Side-chain replacements in a minibinder for a putative NAD(P)H nitroreductase

The starting design was a 64-residue minibinder that sat against a putative NAD(P)H nitroreductase from Pseudomonadota, mainly through its second and third helices and a short terminal strand.

Target sequence: MFNDTTTPLSLLTTRRSGKPRDLVAPGPSEAQLREICAIACRTPDHGKLAPWRFVTVTAAQRAAFAALLLDAYCAGRPDAKRLELESIEQFAHQAPALVVALSSPRIESQIPVWEQELSAGAACMNLLHAAHAMGFAGGWLTTWAAFDDRVRDAFGAAPERIAGFIFIGTPSRLLEERPRPDLAATVSTWAP

Starting design: MSKKERERREVERLARKARKQWKEMGAADEFDEMMADGRAADAPDDYEDLIGLLELFLQIRTII

Structure prediction before any mutation:
């Protein structure tokens, strides 16, 4: 069984992301989405920098988000064709809730940017945990859009980077386990 | 070689390359589903749309 919310441990051991294109209603309410983001903001960081930002894209804003992505994509590909544009349109409208996550490092800080970006990644993962703990499922994607300066500039400014697009809703299809890494390859006792 | 034949060969080349990249990300099944949807939506003789779709897929990175 996936996404068993009975205990914190049962959720952590059974948590499975939903494919964003398969996430449908119900999604979190506005109040629930604010709470999900607030939980993500409890993530540990150095010096209270909180080197992340979360920008919600509401259902009413999805057409404008689609236009942004299409404009940015076509600026780099003036000969873009129908199926790629349709795929981008589908991406922009999928799932009932969308959060754009930003890495927002303080470059002038004595705290290394590497540590700040680790903290931003942890905050994104905690956002997913919060969504699952409320009975939803999430999926965290990048795409070409996460690396496009025009898209980034609609949500922030350099040196910020889009850490990803987090889609939240209810899976419309049966979830399947993903192969997990071999523990012997990833966990060991220090051998000096 | 005709335009259509060049484009068909390009679709085959790009599909192999993109599928390999998606397989390395653990997403080969997702690639196959999205390609099947694209082929069903495309006209049999118009490979330019599939080429564009595959070039987009070559730019996609996922974290799940």
């Amino acid at each position: 069984m996936f996404n068993d919310t009975t205990t914190p441990l049962s959720l952590l051991t059974t948590r499975r992301s939903g494919k964003p294109r398969d996430l449908v209603a119900p999604g979190p309410s506005e109040a629930q989405l604010r709470e999900i983001c607030a939980i993500a903001c409890r993530t540990p960081d150095h010096g209270k920098l909180a080197p992340w930002r979360f920008v919600t894209v509401t259902a009413a804003q999805r057409a404008a988000f689609a236009a942004l992505l299409l404009d940015a994509y076509c600026a780099g590909r003036p000969d873009a064709k129908r199926l790629e544009l349709e795929s981008i349109e589908q991406f922009a409208h999928q799932a009932p809730a969308l959060v754009v996550a930003l890495s927002s490092p303080r470059i002038e800080s004595q705290i290394p940017v590497w540590e700040q970006e680790l903290s931003a990644g942890a905050a994104c993962m905690n956002l997913l945990h919060a969504a699952h703990a409320m009975g939803f499922a999430g999926g965290w994607l990048t795409t070409w859009a996460a690396f496009d300066d025009r898209v980034r500039d609609a949500f922030g400014a350099a040196p910020e980077r889009i850490a990803g697009f987090i889609f939240i809703g209810t899976p419309s299809r049966l979830l399947e386990e993903r192969p997990r890494p071999d523990l012997a390859a990833t966990v060991s006792t220090w051998a000096p | 070689m005709s335009k259509k034949e060049r484009e068909r060969r390009e679709v085959e080349r790009l599909a192999r390359k993109a599928r390999k990249q998606w397989k390395e990300m653990g997403a080969a099944d997702e690639f196959d589903e999205m390609m099947a949807d694209g082929r069903a939506a495309d006209a049999p003789d118009d490979y330019e749309d599939l080429i564009g779709l595959l070039e987009l897929f070559l730019q996609i990175r996922t974290i799940i």

All structures and changes in binding described here were computed, not measured. The binder's second helix lay against target Arg21. Its third helix ran past target Arg77, Lys81, Arg82 and Leu83 and on to Trp144, while its strand followed target Trp140 to Thr142. Each variant was made from, and compared with, the best design up to that point, called the parent sequence.

The double replacement D49N/I64N was predicted to bind more tightly. In the third helix, Asn49 gave up the aspartate's salt bridge to target Arg82 but hydrogen bonded to the backbone of Leu83 as well as that of Arg82. At the strand's end, where Ile64 had only grazed the target, Asn64 hydrogen bonded to target Arg16 and made a backbone hydrogen bond to Arg178. Either replacement could have supplied the gain, and both entered the parent sequence.

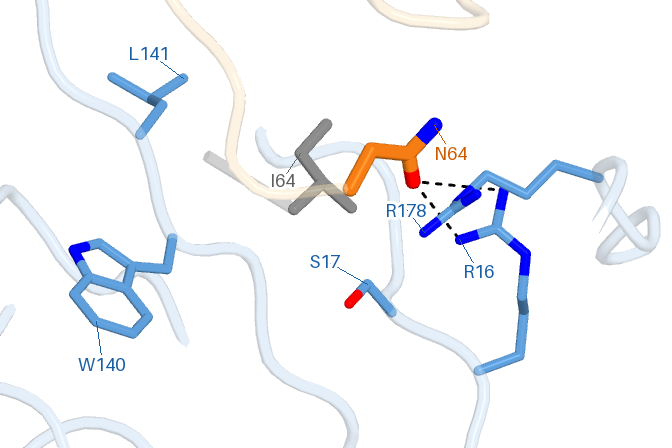
The I64N replacement, with the old side chain in gray, the new one in orange, and target Arg16, Ser17, Trp140, Leu141 and Arg178 in blue. In every panel, a dashed line is a polar contact in that particular model; the text counts only contacts that most of the models share.

E30R, in the second helix, ranked lower. Binder Glu30 had rested against target Lys19 and Arg21, forming a salt bridge with the latter. The arginine found a partner in target Asp22 but brought positive charge near Arg21 and Arg173, and that repulsion probably outweighed the new pairing. Binder Gln59 also lost its contact with target Trp144.

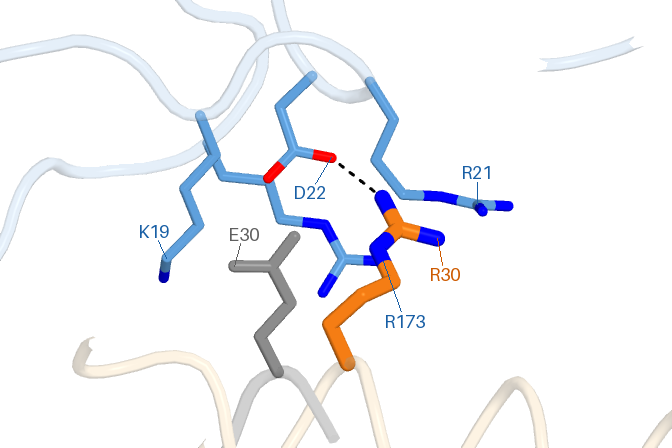
E30R with target Lys19, Arg21, Asp22 and Arg173.

With L50F, in the third helix, predicted affinity decreased. Binder Leu50 made only glancing contact with target Leu83 in the parent sequence, whereas phenylalanine packed against it. Added hydrophobic contact often helps, so the contacts did not explain this loss.

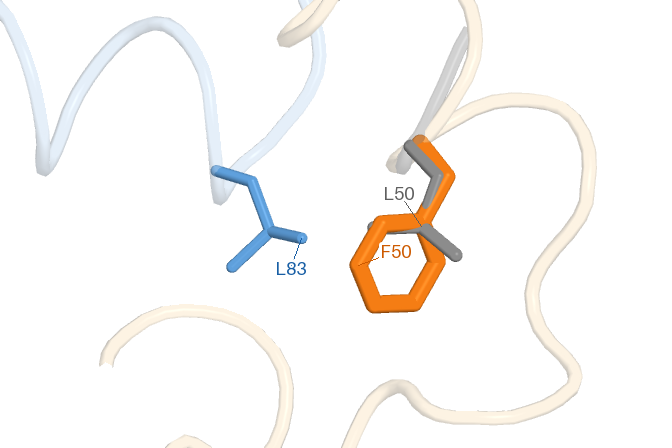
L50F beside target Leu83.

The strand replacement R61Q was predicted to be harmful. Both arginine and glutamine made a main-chain hydrogen bond with the backbone of target Thr142, which left the cause unclear.

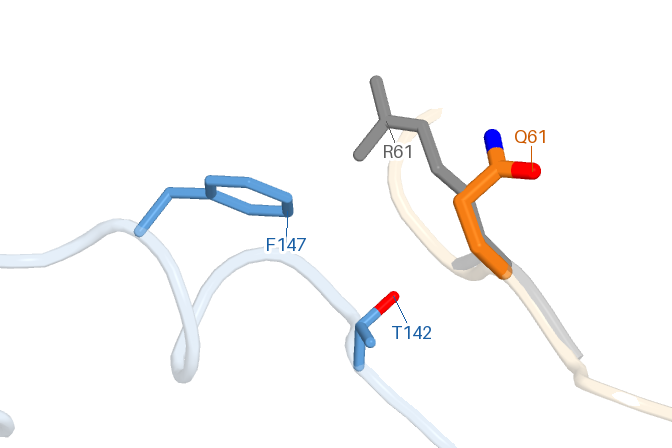
R61Q with target Thr142 and Phe147.

E30K ranked far lower, and the variant could not be placed reliably on the target. Like arginine, lysine reversed the charge of the glutamate that had paired with target Arg21. The two results together suggested that this basic patch disfavored a positive side chain at binder position 30.

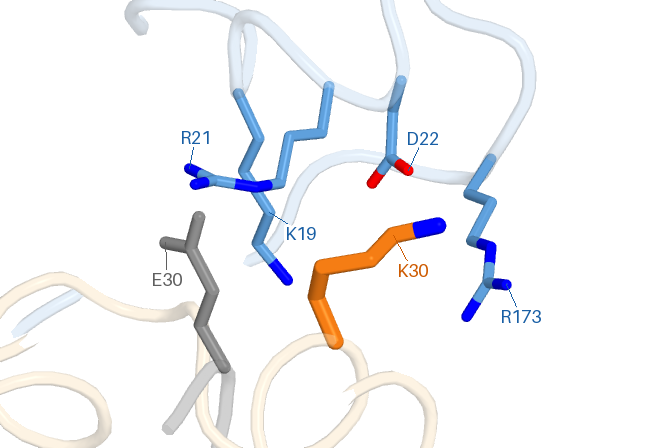
E30K with target Lys19, Arg21, Asp22 and Arg173.

E55A was predicted to be harmless, ranking about level with the parent sequence. Glu55 in the third helix had formed a salt bridge with target Arg77, while alanine kept no lasting contact. The bridge apparently contributed little, as can happen when water competes for charged groups. With no gain, Glu55 stayed.

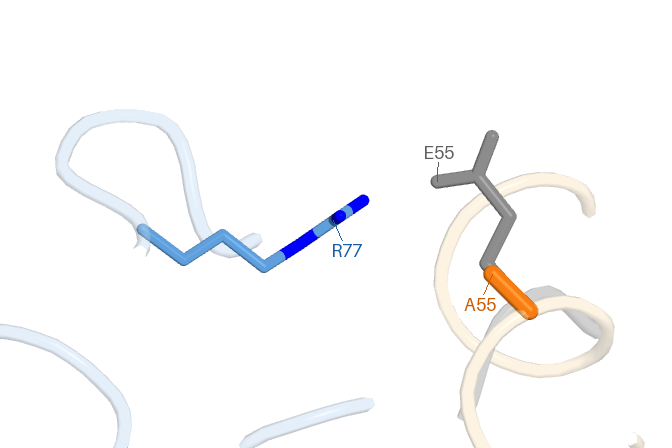
E55A beside target Arg77.

The D37E/G52I variant was predicted to bind far more weakly, and it yielded no trustworthy bound structure. Binder Asp37, in the second helix, had only brushed target Arg21, and Gly52, in the third, had been at the edge of contact with target Tyr73, Arg77 and Glu84. A branched isoleucine may not have fitted where glycine did, but this variant alone could not separate the replacements.

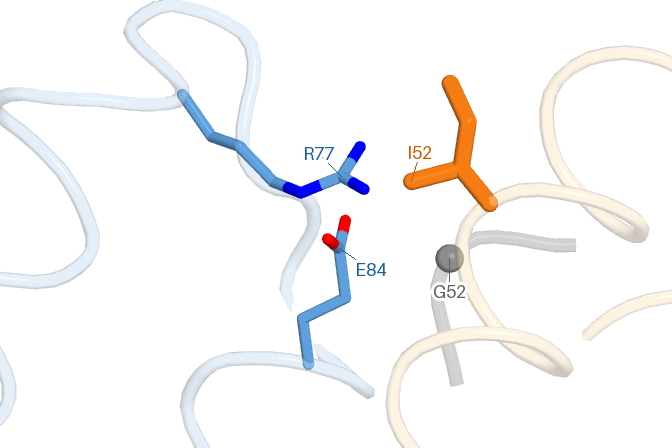
G52I with target Arg77 and Glu84.

R61H left predicted affinity about the same. Histidine preserved the strand's backbone pairing with target Thr142 and added a hydrogen bond to that residue, without evident benefit. Arginine was retained, though it was apparently not essential. Why histidine was tolerated when glutamine was not remained uncertain.

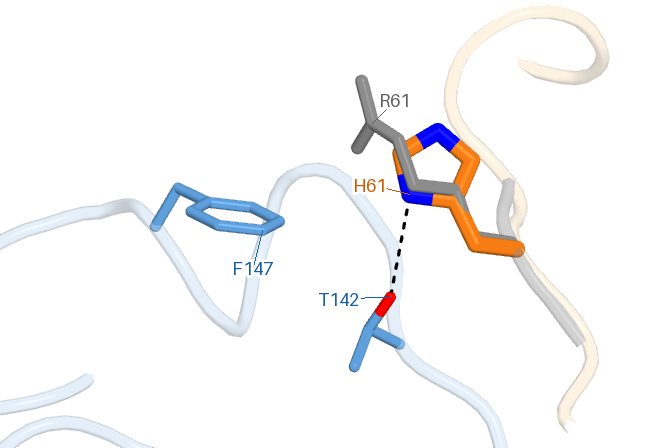
R61H with target Thr142 and Phe147.

Predicted affinity decreased with E48Y. Glu48, in the third helix, had both lain against target Lys81 and formed a salt bridge with it. Tyrosine kept the packing but could not supply the charge, the likely reason for the loss. A new contact between binder Asn64 and target Arg178 did not compensate.

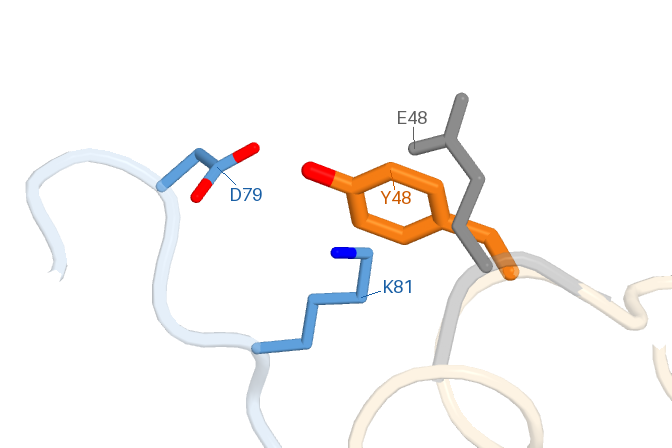
E48Y with target Asp79 and Lys81.

A41S, in the second helix, ranked about even with the parent sequence and was not carried forward. Binder Ala41 had made a backbone hydrogen bond to target Arg82, and serine also hydrogen bonded to that residue, so the hydroxyl seemed to offer little extra.

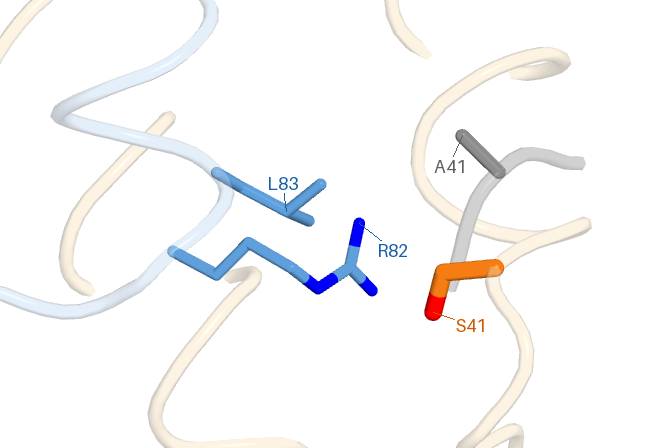
A41S with target Arg82 and Leu83.

N49Y was predicted to be very harmful. Binder Asn49 had nestled against target Leu83 while hydrogen bonding to the backbone of Arg82 and Leu83. No dependable model of the tyrosine complex emerged, but a large ring plausibly could not reproduce the close polar fit of a short amide.

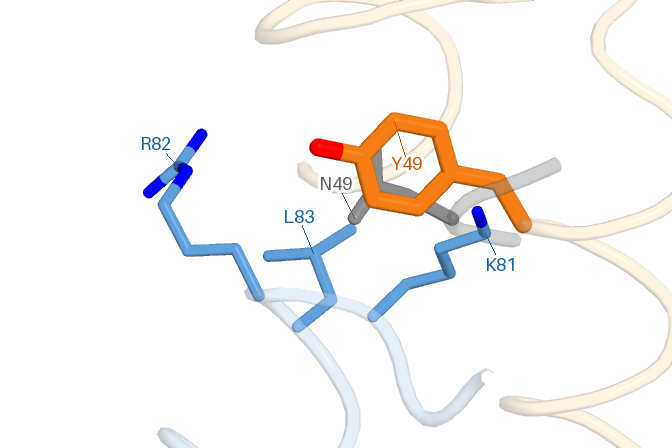
N49Y with target Lys81, Arg82 and Leu83.

The L53A variant was predicted to bind more weakly. Both side chains at this third-helix position touched target Leu83. Alanine, however, offers much less nonpolar surface and probably covered the target leucine less completely.

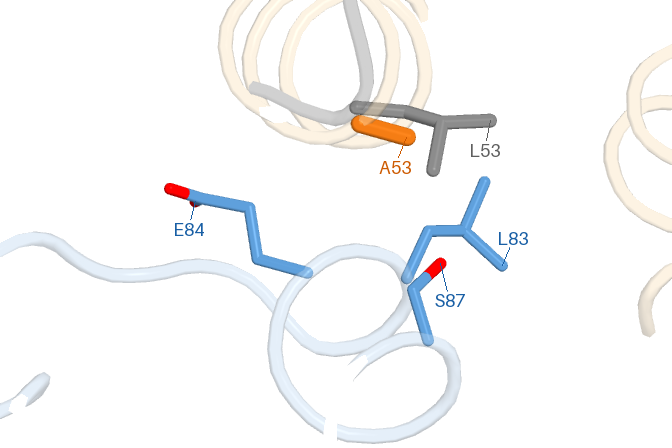
L53A with target Leu83, Glu84 and Ser87.

With Q59T, predicted affinity increased greatly. Gln59, late in the third helix, had simply rested against target Trp144. Threonine kept that contact and added hydrogen bonds to target Thr143 and the backbone of Trp144. Its hydroxyl, held close to the main chain, may have formed these bonds with little loss of flexibility. Elsewhere, binder Asp29 gained a salt bridge with target Lys19, and binder Leu56 lost contact with Trp144. Thr59 joined the parent sequence.

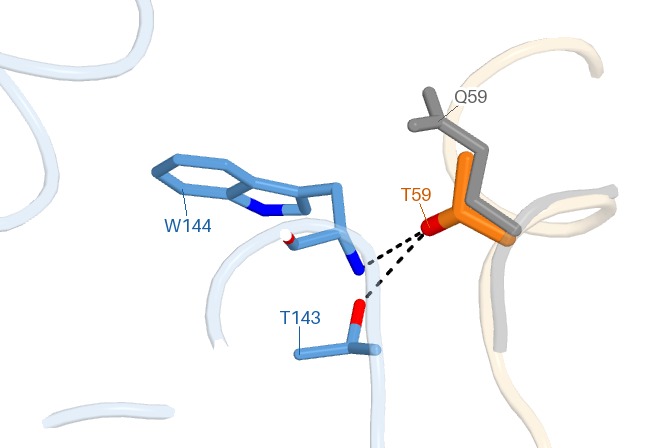
Q59T with target Thr143 and Trp144.

D37E on its own was predicted to be harmless, with no gain, and was not kept. In the new parent sequence, binder Asp37 formed a salt bridge with target Arg21. Glutamate did likewise, although the bridge from binder Asp29 to target Lys19 disappeared. This pointed to G52I as the likely cause of the earlier double variant's drop, with the caveat that the parent sequence had since changed.

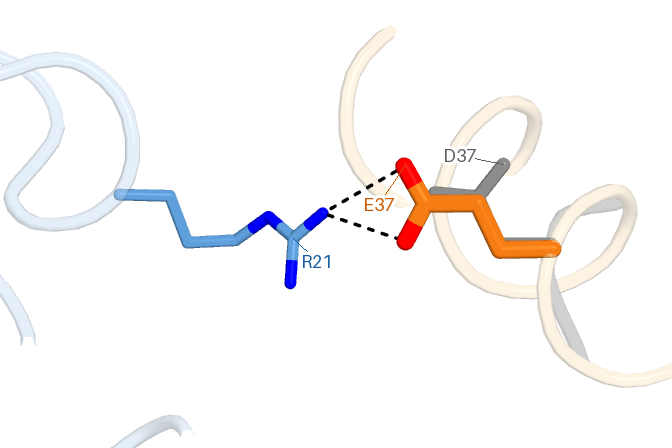
D37E beside target Arg21.

N49D, which restored the starting residue, ranked lower. Aspartate still hydrogen bonded to the backbone of target Arg82 and Leu83 and packed against Leu83. However, binder Ala41 lost its hydrogen bond to Arg82, and binder Asp42 no longer touched Leu83. The neutral amide seemed to suit the surrounding interface better, suggesting that D49N had contributed to the first variant's gain.

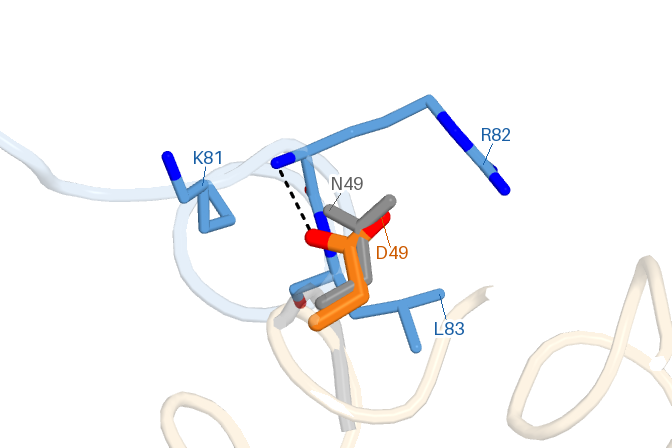
N49D with target Lys81, Arg82 and Leu83.

The D42V variant was predicted to bind more tightly and became the parent sequence. This binder loop position met target Leu83 before and after, but valine offered a nonpolar surface in place of a carboxylate, probably a better match for leucine. Other contacts shifted too. Binder Glu30 gained a salt bridge with target Arg21, and binder Asn49 and Ile63 gained packing against target Lys81 and Leu141, respectively. Binder Asp29 and Asp37 lost their bridges to target Lys19 and Arg21.

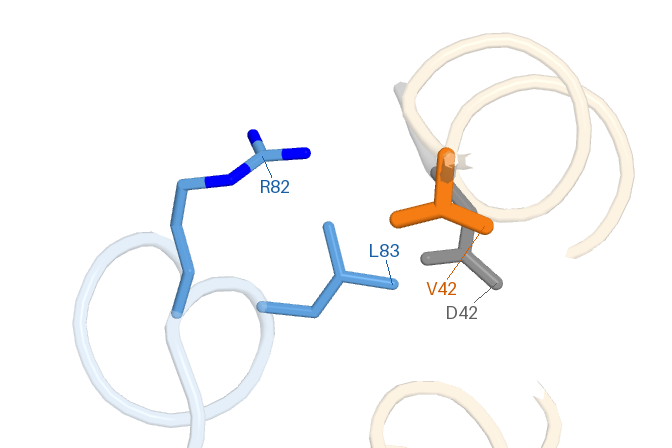
D42V with target Arg82 and Leu83.

That variant was the best overall. It carried D42V/D49N/Q59T/I64N, ranked far higher than the starting design and had a confidently predicted interface.

Final design: MSKKERERREVERLARKARKQWKEMGAADEFDEMMADGRAAVAPDDYENLIGLLELFLTIRTIN

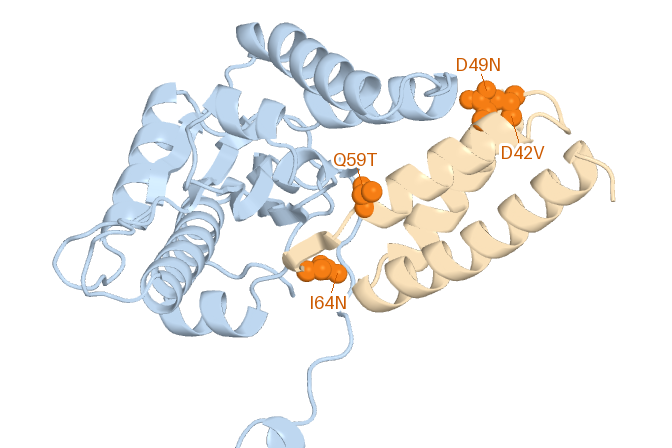
The whole final complex, with the target in pale blue, the binder in pale orange and the side chains that differ from the start as orange spheres.

Taken together, the predictions favored a binder that met target Leu83 with medium-sized aliphatic side chains, Val42 and Leu53, and reached the target's backbone with short, neutral polar ones: Asn49 at target Arg82 and Leu83, and Thr59 at target Trp144. They also favored glutamate at binder positions 30 and 48, opposite target Arg21 and Lys81, whereas the salt bridge from binder Glu55 was dispensable. The terminal strand paired with the backbone of target Trp140 and Thr142, accepted arginine or histidine at position 61, and ended in Asn64, whose separate contribution was never tested.

On the binder, the predictions argued against positive charge at position 30, tyrosine at 48, aspartate or tyrosine at 49, phenylalanine at 50, alanine at 53, glutamine at 61 and, probably, a bulky replacement for Gly52.